The target was a GRAM domain-containing protein from Bacillaceae.

Target sequence: MGLKEQAMKEFQERISSTENIQGMTSAYYEMQNGMSGLVGTPNANPTPVKGILAYTEQQLLFYGEIFGKLPISLQIPFHQINKIKETKHVFALFKTFPAIVVFHQEQEIFTTRGNEEEFIRLQAFFEKIQLISTH

Starting minibinder sequence: MSEEGLSDEERKGRQLKILLKLAKKEKDKIVEEFKAEGISVSPDKVKDVLEAAVEKAMDTDWTLDEKLEWVLSKARNILKQFHKQARQRQ

Every structure here was modelled, and every statement about binding is a prediction drawn from those models, not a measurement.

## Mutant 1: S73W, I78W, Q81I

Together, the helix 3 swaps S73W, I78W and Q81I were predicted to hurt binding badly. Binder I78 had rested against target I66, F67 and L70, binder Q81 against target M31 and I72, and binder S73 had grazed target N43. The mutant could not be placed reliably on the target, perhaps because two bulky tryptophans crowded the interface. The starting design remained the reference, meaning the best design so far, on which each new mutant was built.

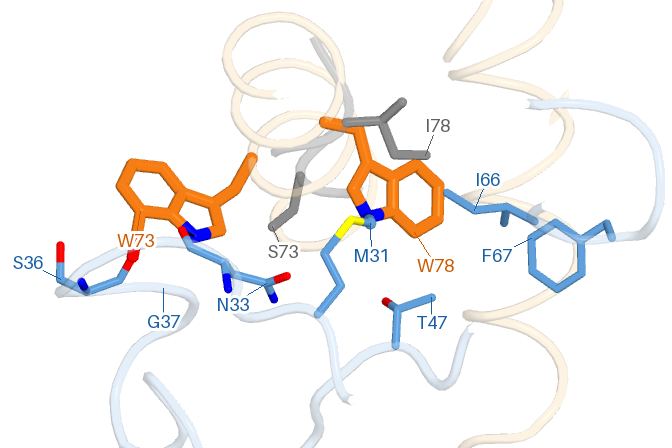
Binder swaps I78W and S73W near target N33, I66 and F67, with old side chains in gray, new ones in orange and target residues in blue. Here and below, any dashes link polar atoms that lie close in one sampled model; the discussion ignores those that don't recur across predictions.

## Mutant 2: S73D

For the binder carrying S73D, predicted association was on par with the reference. The aspartate sat against target N43, which the serine had only brushed. Binder W70 also reached that asparagine, and binder F82 met target I72. These added contacts brought no clear benefit, and the swap was not kept.

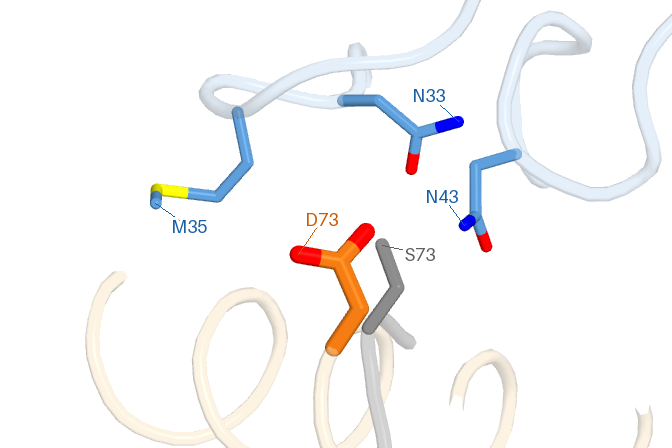
Binder swap S73D beside target N33, M35 and N43.

## Mutant 3: S73G, N77D, F82Y

The variant with S73G, N77D and F82Y, all in helix 3, gained predicted affinity. Binder F82 had only skimmed target I66, L70 and P71, whereas the tyrosine packed against target P71 and I72 and hydrogen-bonded to the P71 backbone. Binder D77 stayed against target N33 without the asparagine's hydrogen bond. Binder G73 still hardly touched target N43, but binder E69 and W70 gained contacts there.

The tyrosine hydroxyl offered a plausible explanation, since it can anchor a ring to an exposed backbone, though no swap was tested alone. All three entered the new reference.

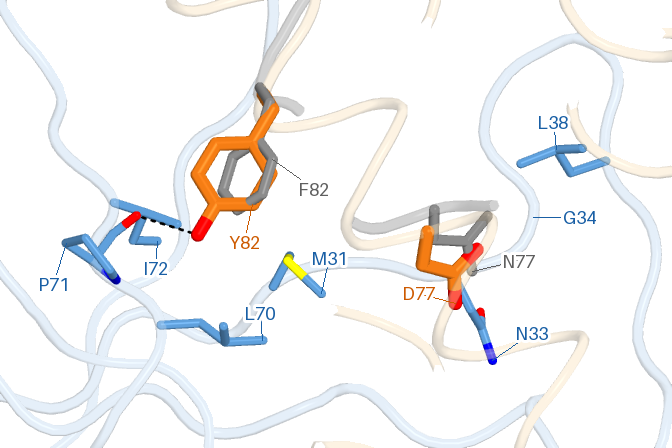
Binder swaps N77D and F82Y with target N33, G34, P71 and I72.

## Mutant 4: E69Y, D77K, K84N

With E69Y, D77K and K84N in helix 3, the binder was expected to bind less readily. Binder position 69 lost its backbone hydrogen bond to target N43, while binder K77 lay against target N33 as the aspartate had. The short, neutral asparagine at binder 84 gave up the lysine's packing and salt bridge with target E106. Any of the three could have contributed, and none was kept.

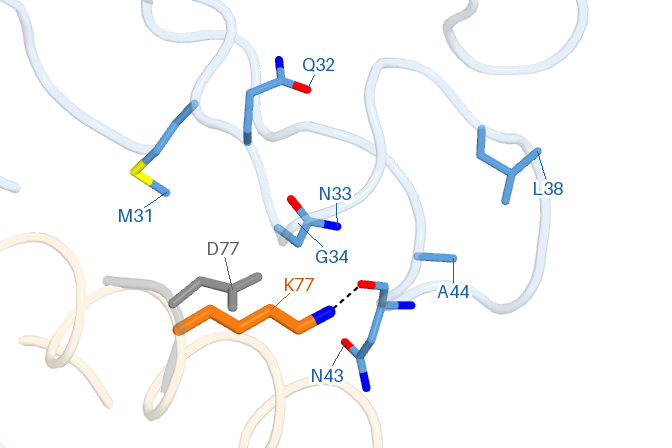
Binder swap D77K near target Q32, N33 and G34.

## Mutant 5: D77K

On its own, D77K seemed to hurt binding in the model. The aspartate had simply packed against target N33. The lysine stretched along target M31, Q32 and N33, hydrogen-bonding to all three, and binder W70 gained a bond to the backbone of target P42. This richer set of contacts did not explain the loss. The reference kept D77.

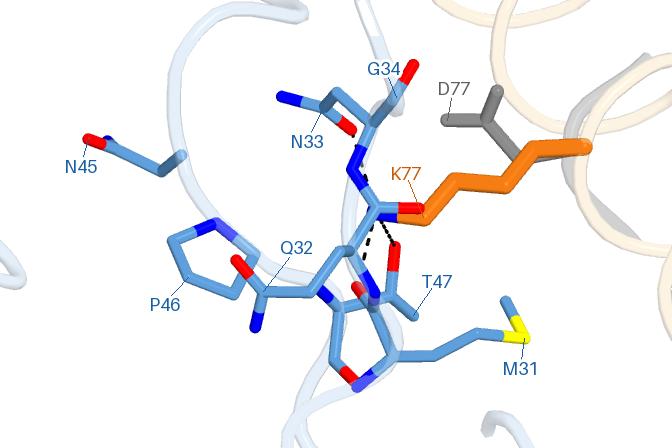
Binder swap D77K with target M31, Q32 and N33.

## Mutant 6: A53L

For the binder carrying A53L in helix 2, modelled association was disfavored relative to the reference. The leucine pressed against target F67, which the alanine had scarcely reached, but binder I78 lost its contacts with target F67 and L70. The larger side chain may have won its own hydrophobic contact by displacing more useful ones. The alanine stayed.

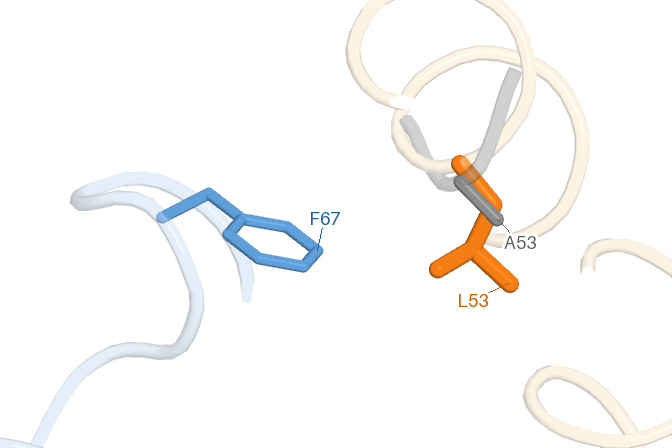
Binder swap A53L beside target F67.

## Mutant 7: R89Q

The R89Q variant was predicted to keep about the affinity of the reference. Near the end of helix 3, binder R89 had placed its positive charge close to target R14. The glutamine removed that pairing and hydrogen-bonded to target S73, while binder Q81 picked up target Y29. The like charges may have cost little, as often happens where water screens them. The swap was not adopted.

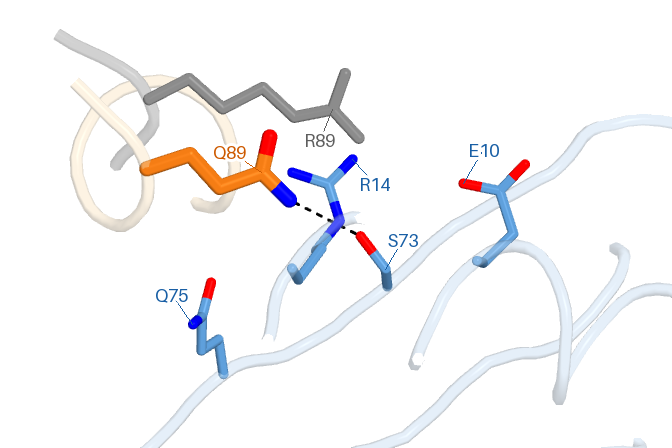
Binder swap R89Q with target R14, S73 and Q75.

## Mutant 8: K80R, Q81Y, Y82A

With K80R, Q81Y and Y82A in helix 3, the binder was predicted to bind far less readily. Binder position 80 made no lasting contact either way, and binder Y81 added target Y29 to the existing contacts with M31 and I72. Alanine at binder 82, however, lost the packing on target P71 and I72 and the backbone hydrogen bond, and binder Q85 also left target I72. Removing the Y82 ring was the likeliest cause, though it was not isolated. The reference stood.

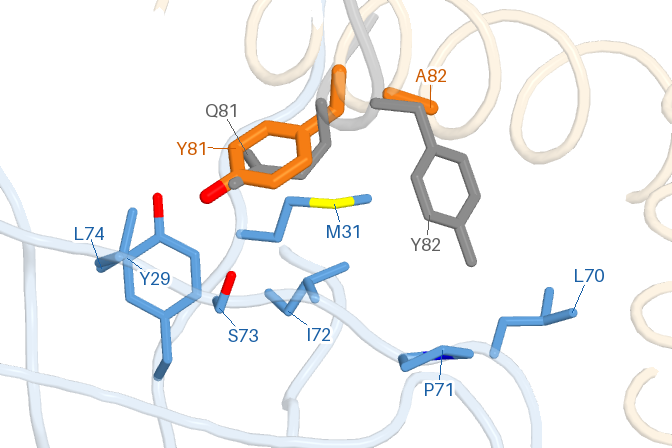
Binder swaps Q81Y and Y82A with target Y29, M31, P71 and I72.

## Mutant 9: W70Q, Y82W, R89Q

The combination of W70Q, Y82W and R89Q seemed to hurt modelled binding severely. In helix 3, the broad ring of binder W70 had covered target P42, N43 and F67, and glutamine held none of them. Binder W82 kept a hydrogen bond to the target P71 backbone but shifted its packing to target L70, which binder I78 lost. Binder K74 also lost its bond to the target N45 backbone. New contacts, including binder Q89 against target Q75, evidently did not compensate, and the set was dropped.

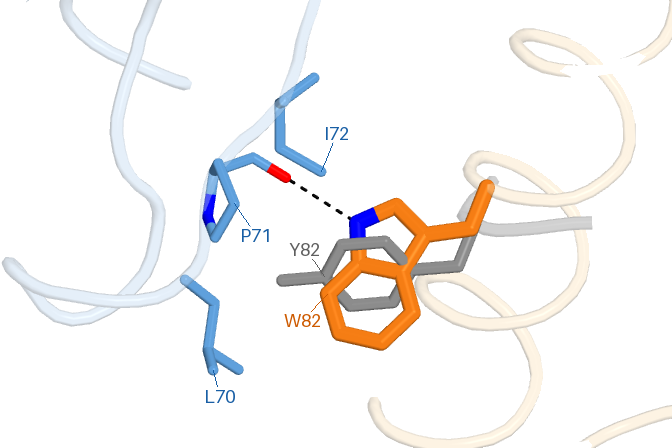
Binder swap Y82W beside target L70, P71 and I72.

## Mutant 10: Q81F

For the binder carrying Q81F, computed association was favored over the reference. The phenylalanine kept the glutamine's contacts with target M31 and I72 and added target Y29. An aromatic ring probably suited this largely hydrophobic patch better than a polar amide did. The gain came even though binder Y82 stopped packing on target P71 and binder Q85 on target I72. Q81F joined the reference.

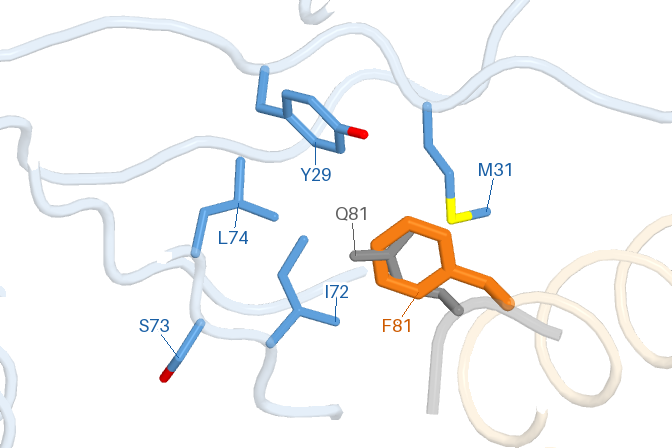
Binder swap Q81F with target Y29, M31 and I72.

## Mutant 11: K74E, F81L, Q88H

With K74E, F81L and Q88H in helix 3, the binder was expected to engage the target less readily. Binder K74 had hydrogen-bonded to target N43, N45 and T47; the glutamate kept only the T47 bond and leaned on target F67. Binder L81 touched the same three residues as the phenylalanine, and binder H88 reached target H104, where the glutamine had only grazed target E106. The thinner polar network or the missing ring could have been responsible. None of the swaps was retained.

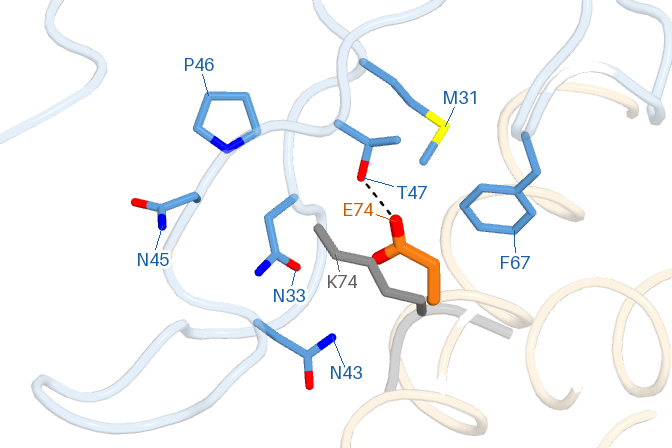
Binder swap K74E with target N43, N45, T47 and F67.

## Mutant 12: K84Y

The K84Y variant gained predicted affinity for the target. The lysine had formed a salt bridge with target E106. The tyrosine instead lay against target E106 and E108 and hydrogen-bonded to target H104 and E108, while binder F81 extended its packing to target L74. Although the patch was acidic, a ring with a hydroxyl apparently served it better than a positive charge. This mutant became the reference.

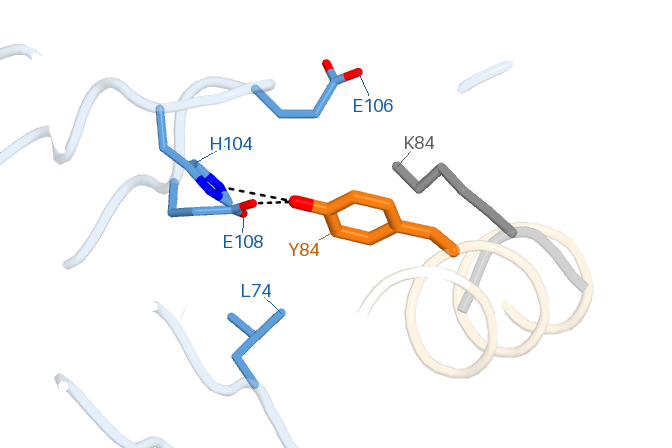
Binder swap K84Y with target L74, H104, E106 and E108.

## Mutant 13: E69N

E69N seemed not to matter for predicted binding. In this reference, binder E69 had no stable target contact, and the asparagine formed a hydrogen bond to target N43 through its own backbone. Glutamate had made that bond in mutant 3, so it did not require the new side chain. The reference was unchanged.

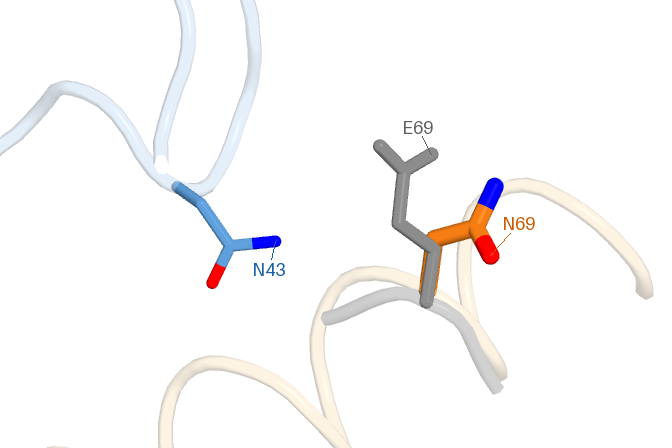
Binder swap E69N beside target N43.

## Mutant 14: E55D

For the binder carrying E55D in helix 2, modelled association roughly matched the reference. Both glutamate and aspartate formed a salt bridge with target K69, whose long, flexible side chain could presumably accommodate the shorter acid. The binder kept E55.

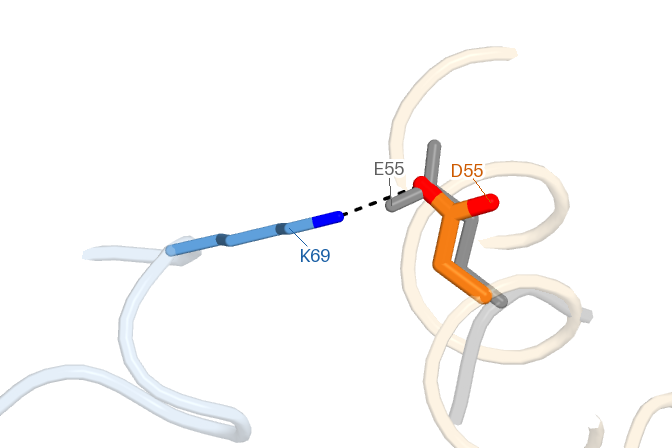
Binder swap E55D beside target K69.

## Mutant 15: M1N, G5A, E69N

The variant with M1N, G5A and E69N was computed to retain about the same affinity. Binder positions 1 and 5, in the N-terminal loop, had no persistent contact with the target before or after. Binder N69 repeated its backbone bond to target N43. The result agreed with mutant 13, and nothing was carried forward.

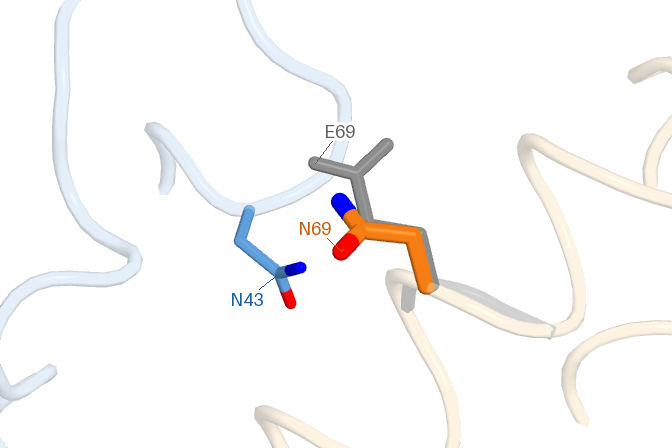
Binder swap E69N with target N43.

## Mutant 16: W70D, K74T, F81I

With W70D, K74T and F81I, the binder was predicted to bind much less readily. Binder W70 had packed against target N43 and F67, binder K74 had hydrogen-bonded to target N33, T47 and the N45 backbone, and binder F81 had covered target Y29, M31, I72 and L74. No trustworthy bound arrangement emerged, so the new contacts were unknown. Shrinking three well-connected side chains at once probably removed too much of helix 3's binding surface. The reference stood.

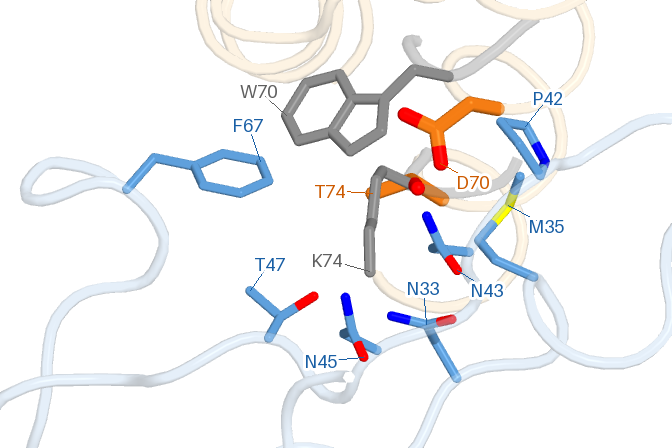
Binder swaps K74T and W70D near target N33, N43, N45, T47 and F67.

## Mutant 17: E69R, F81Y, Q85I

Together, E69R, F81Y and Q85I seemed to hurt predicted binding greatly. Binder R69, like the glutamate, found no steady partner. Binder Y81 gained a hydrogen bond to target Y29 but lost target L74. Isoleucine at binder 85, lacking an amide, could not replace the glutamine's bond to the target S73 backbone, and binder Y84 lost its bond to target H104. The damage may have been spread along this end of helix 3. All three swaps were discarded.

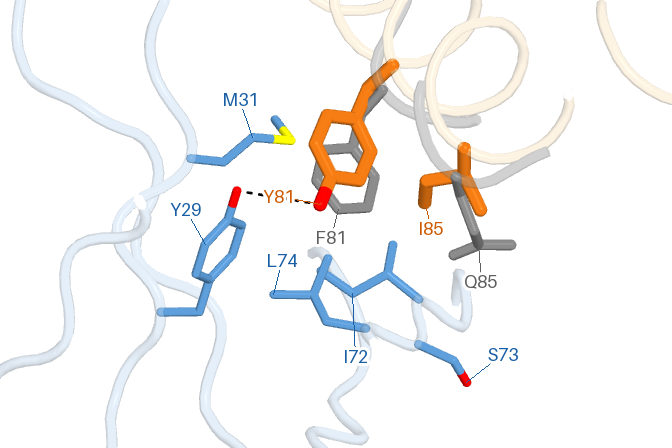
Binder swaps F81Y and Q85I with target Y29, M31, S73 and L74.

## Mutant 18: F81M

For the binder carrying F81M, predicted association was less favorable than for the reference. The methionine reached target Y29, M31, I72 and L74, just as the phenylalanine had, so the contact partners alone did not explain the result. A flat, rigid ring may have fitted the patch more snugly than a flexible chain. F81 stayed.

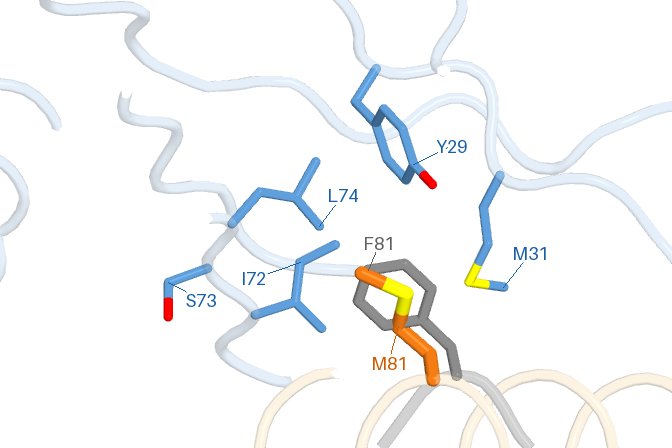
Binder swap F81M with target Y29, M31, I72 and L74.

## Mutant 19: E32A, K45Q, Y84K

The variant with E32A, K45Q and Y84K lost predicted affinity. Binder positions 32 in helix 1 and 45 in helix 2 made no lasting target contact in either form. The restored lysine at binder 84 only brushed target E106, giving up the tyrosine's bonds to target H104 and E108. Binder F81 also lost target L74, and binder Q85 its bond to target S73. Mutant 12 pointed to the reversal at 84 as the probable cause, and the reference was kept.

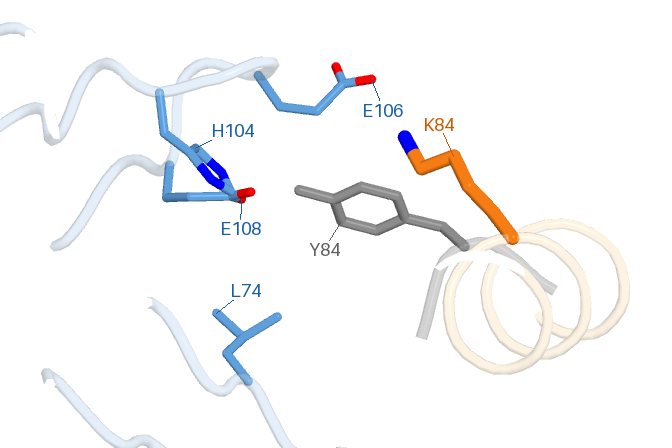
Binder swap Y84K with target H104, E106 and E108.

## The final design

The best design overall was mutant 12, which carried S73G, N77D, Q81F, F82Y and K84Y. It was predicted to bind far better than the start, and its interface was modelled with confidence.

Final sequence: MSEEGLSDEERKGRQLKILLKLAKKEKDKIVEEFKAEGISVSPDKVKDVLEAAVEKAMDTDWTLDEKLEWVLGKARDILKFYHYQARQRQ

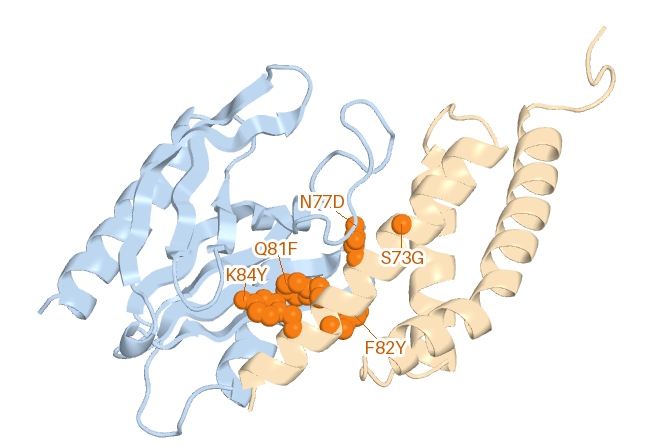
The whole final complex, with the target in pale blue, the binder in pale orange and side chains that differ from the start as orange spheres.

## What the target wanted from a binder

The predictions favored an interface carried mainly by helix 3, with three aromatic side chains near its end. Phenylalanine at binder 81 suited the hydrophobic patch of target Y29, M31, I72 and L74, outperforming glutamine and methionine. Tyrosine at binder 84 suited target H104, E106 and E108 better than lysine. Tyrosine at binder 82 bonded to the target P71 backbone, although its value was seen only in combined swaps.

The favored design also kept a large ring at binder 70 against target N43 and F67, and isoleucine at binder 78 against target I66, F67 and L70. Its polar contacts included binder K74 with target N33, N45 and T47, binder D77 with target N33 and G34, and binder Q85 with target S73. In helix 2, binder V49 and A52 met target L70, binder K56 met target F67, and either acid at binder 55 paired with target K69.

The predictions argued against lysine at binder 77, leucine at binder 53, and combinations that stripped binder W70, K74 or Y82 or put tryptophans at 73 and 78. An added contact was no guarantee of improvement: single swaps at binder 69, 73 and 89 each made one and left predicted binding about where it was.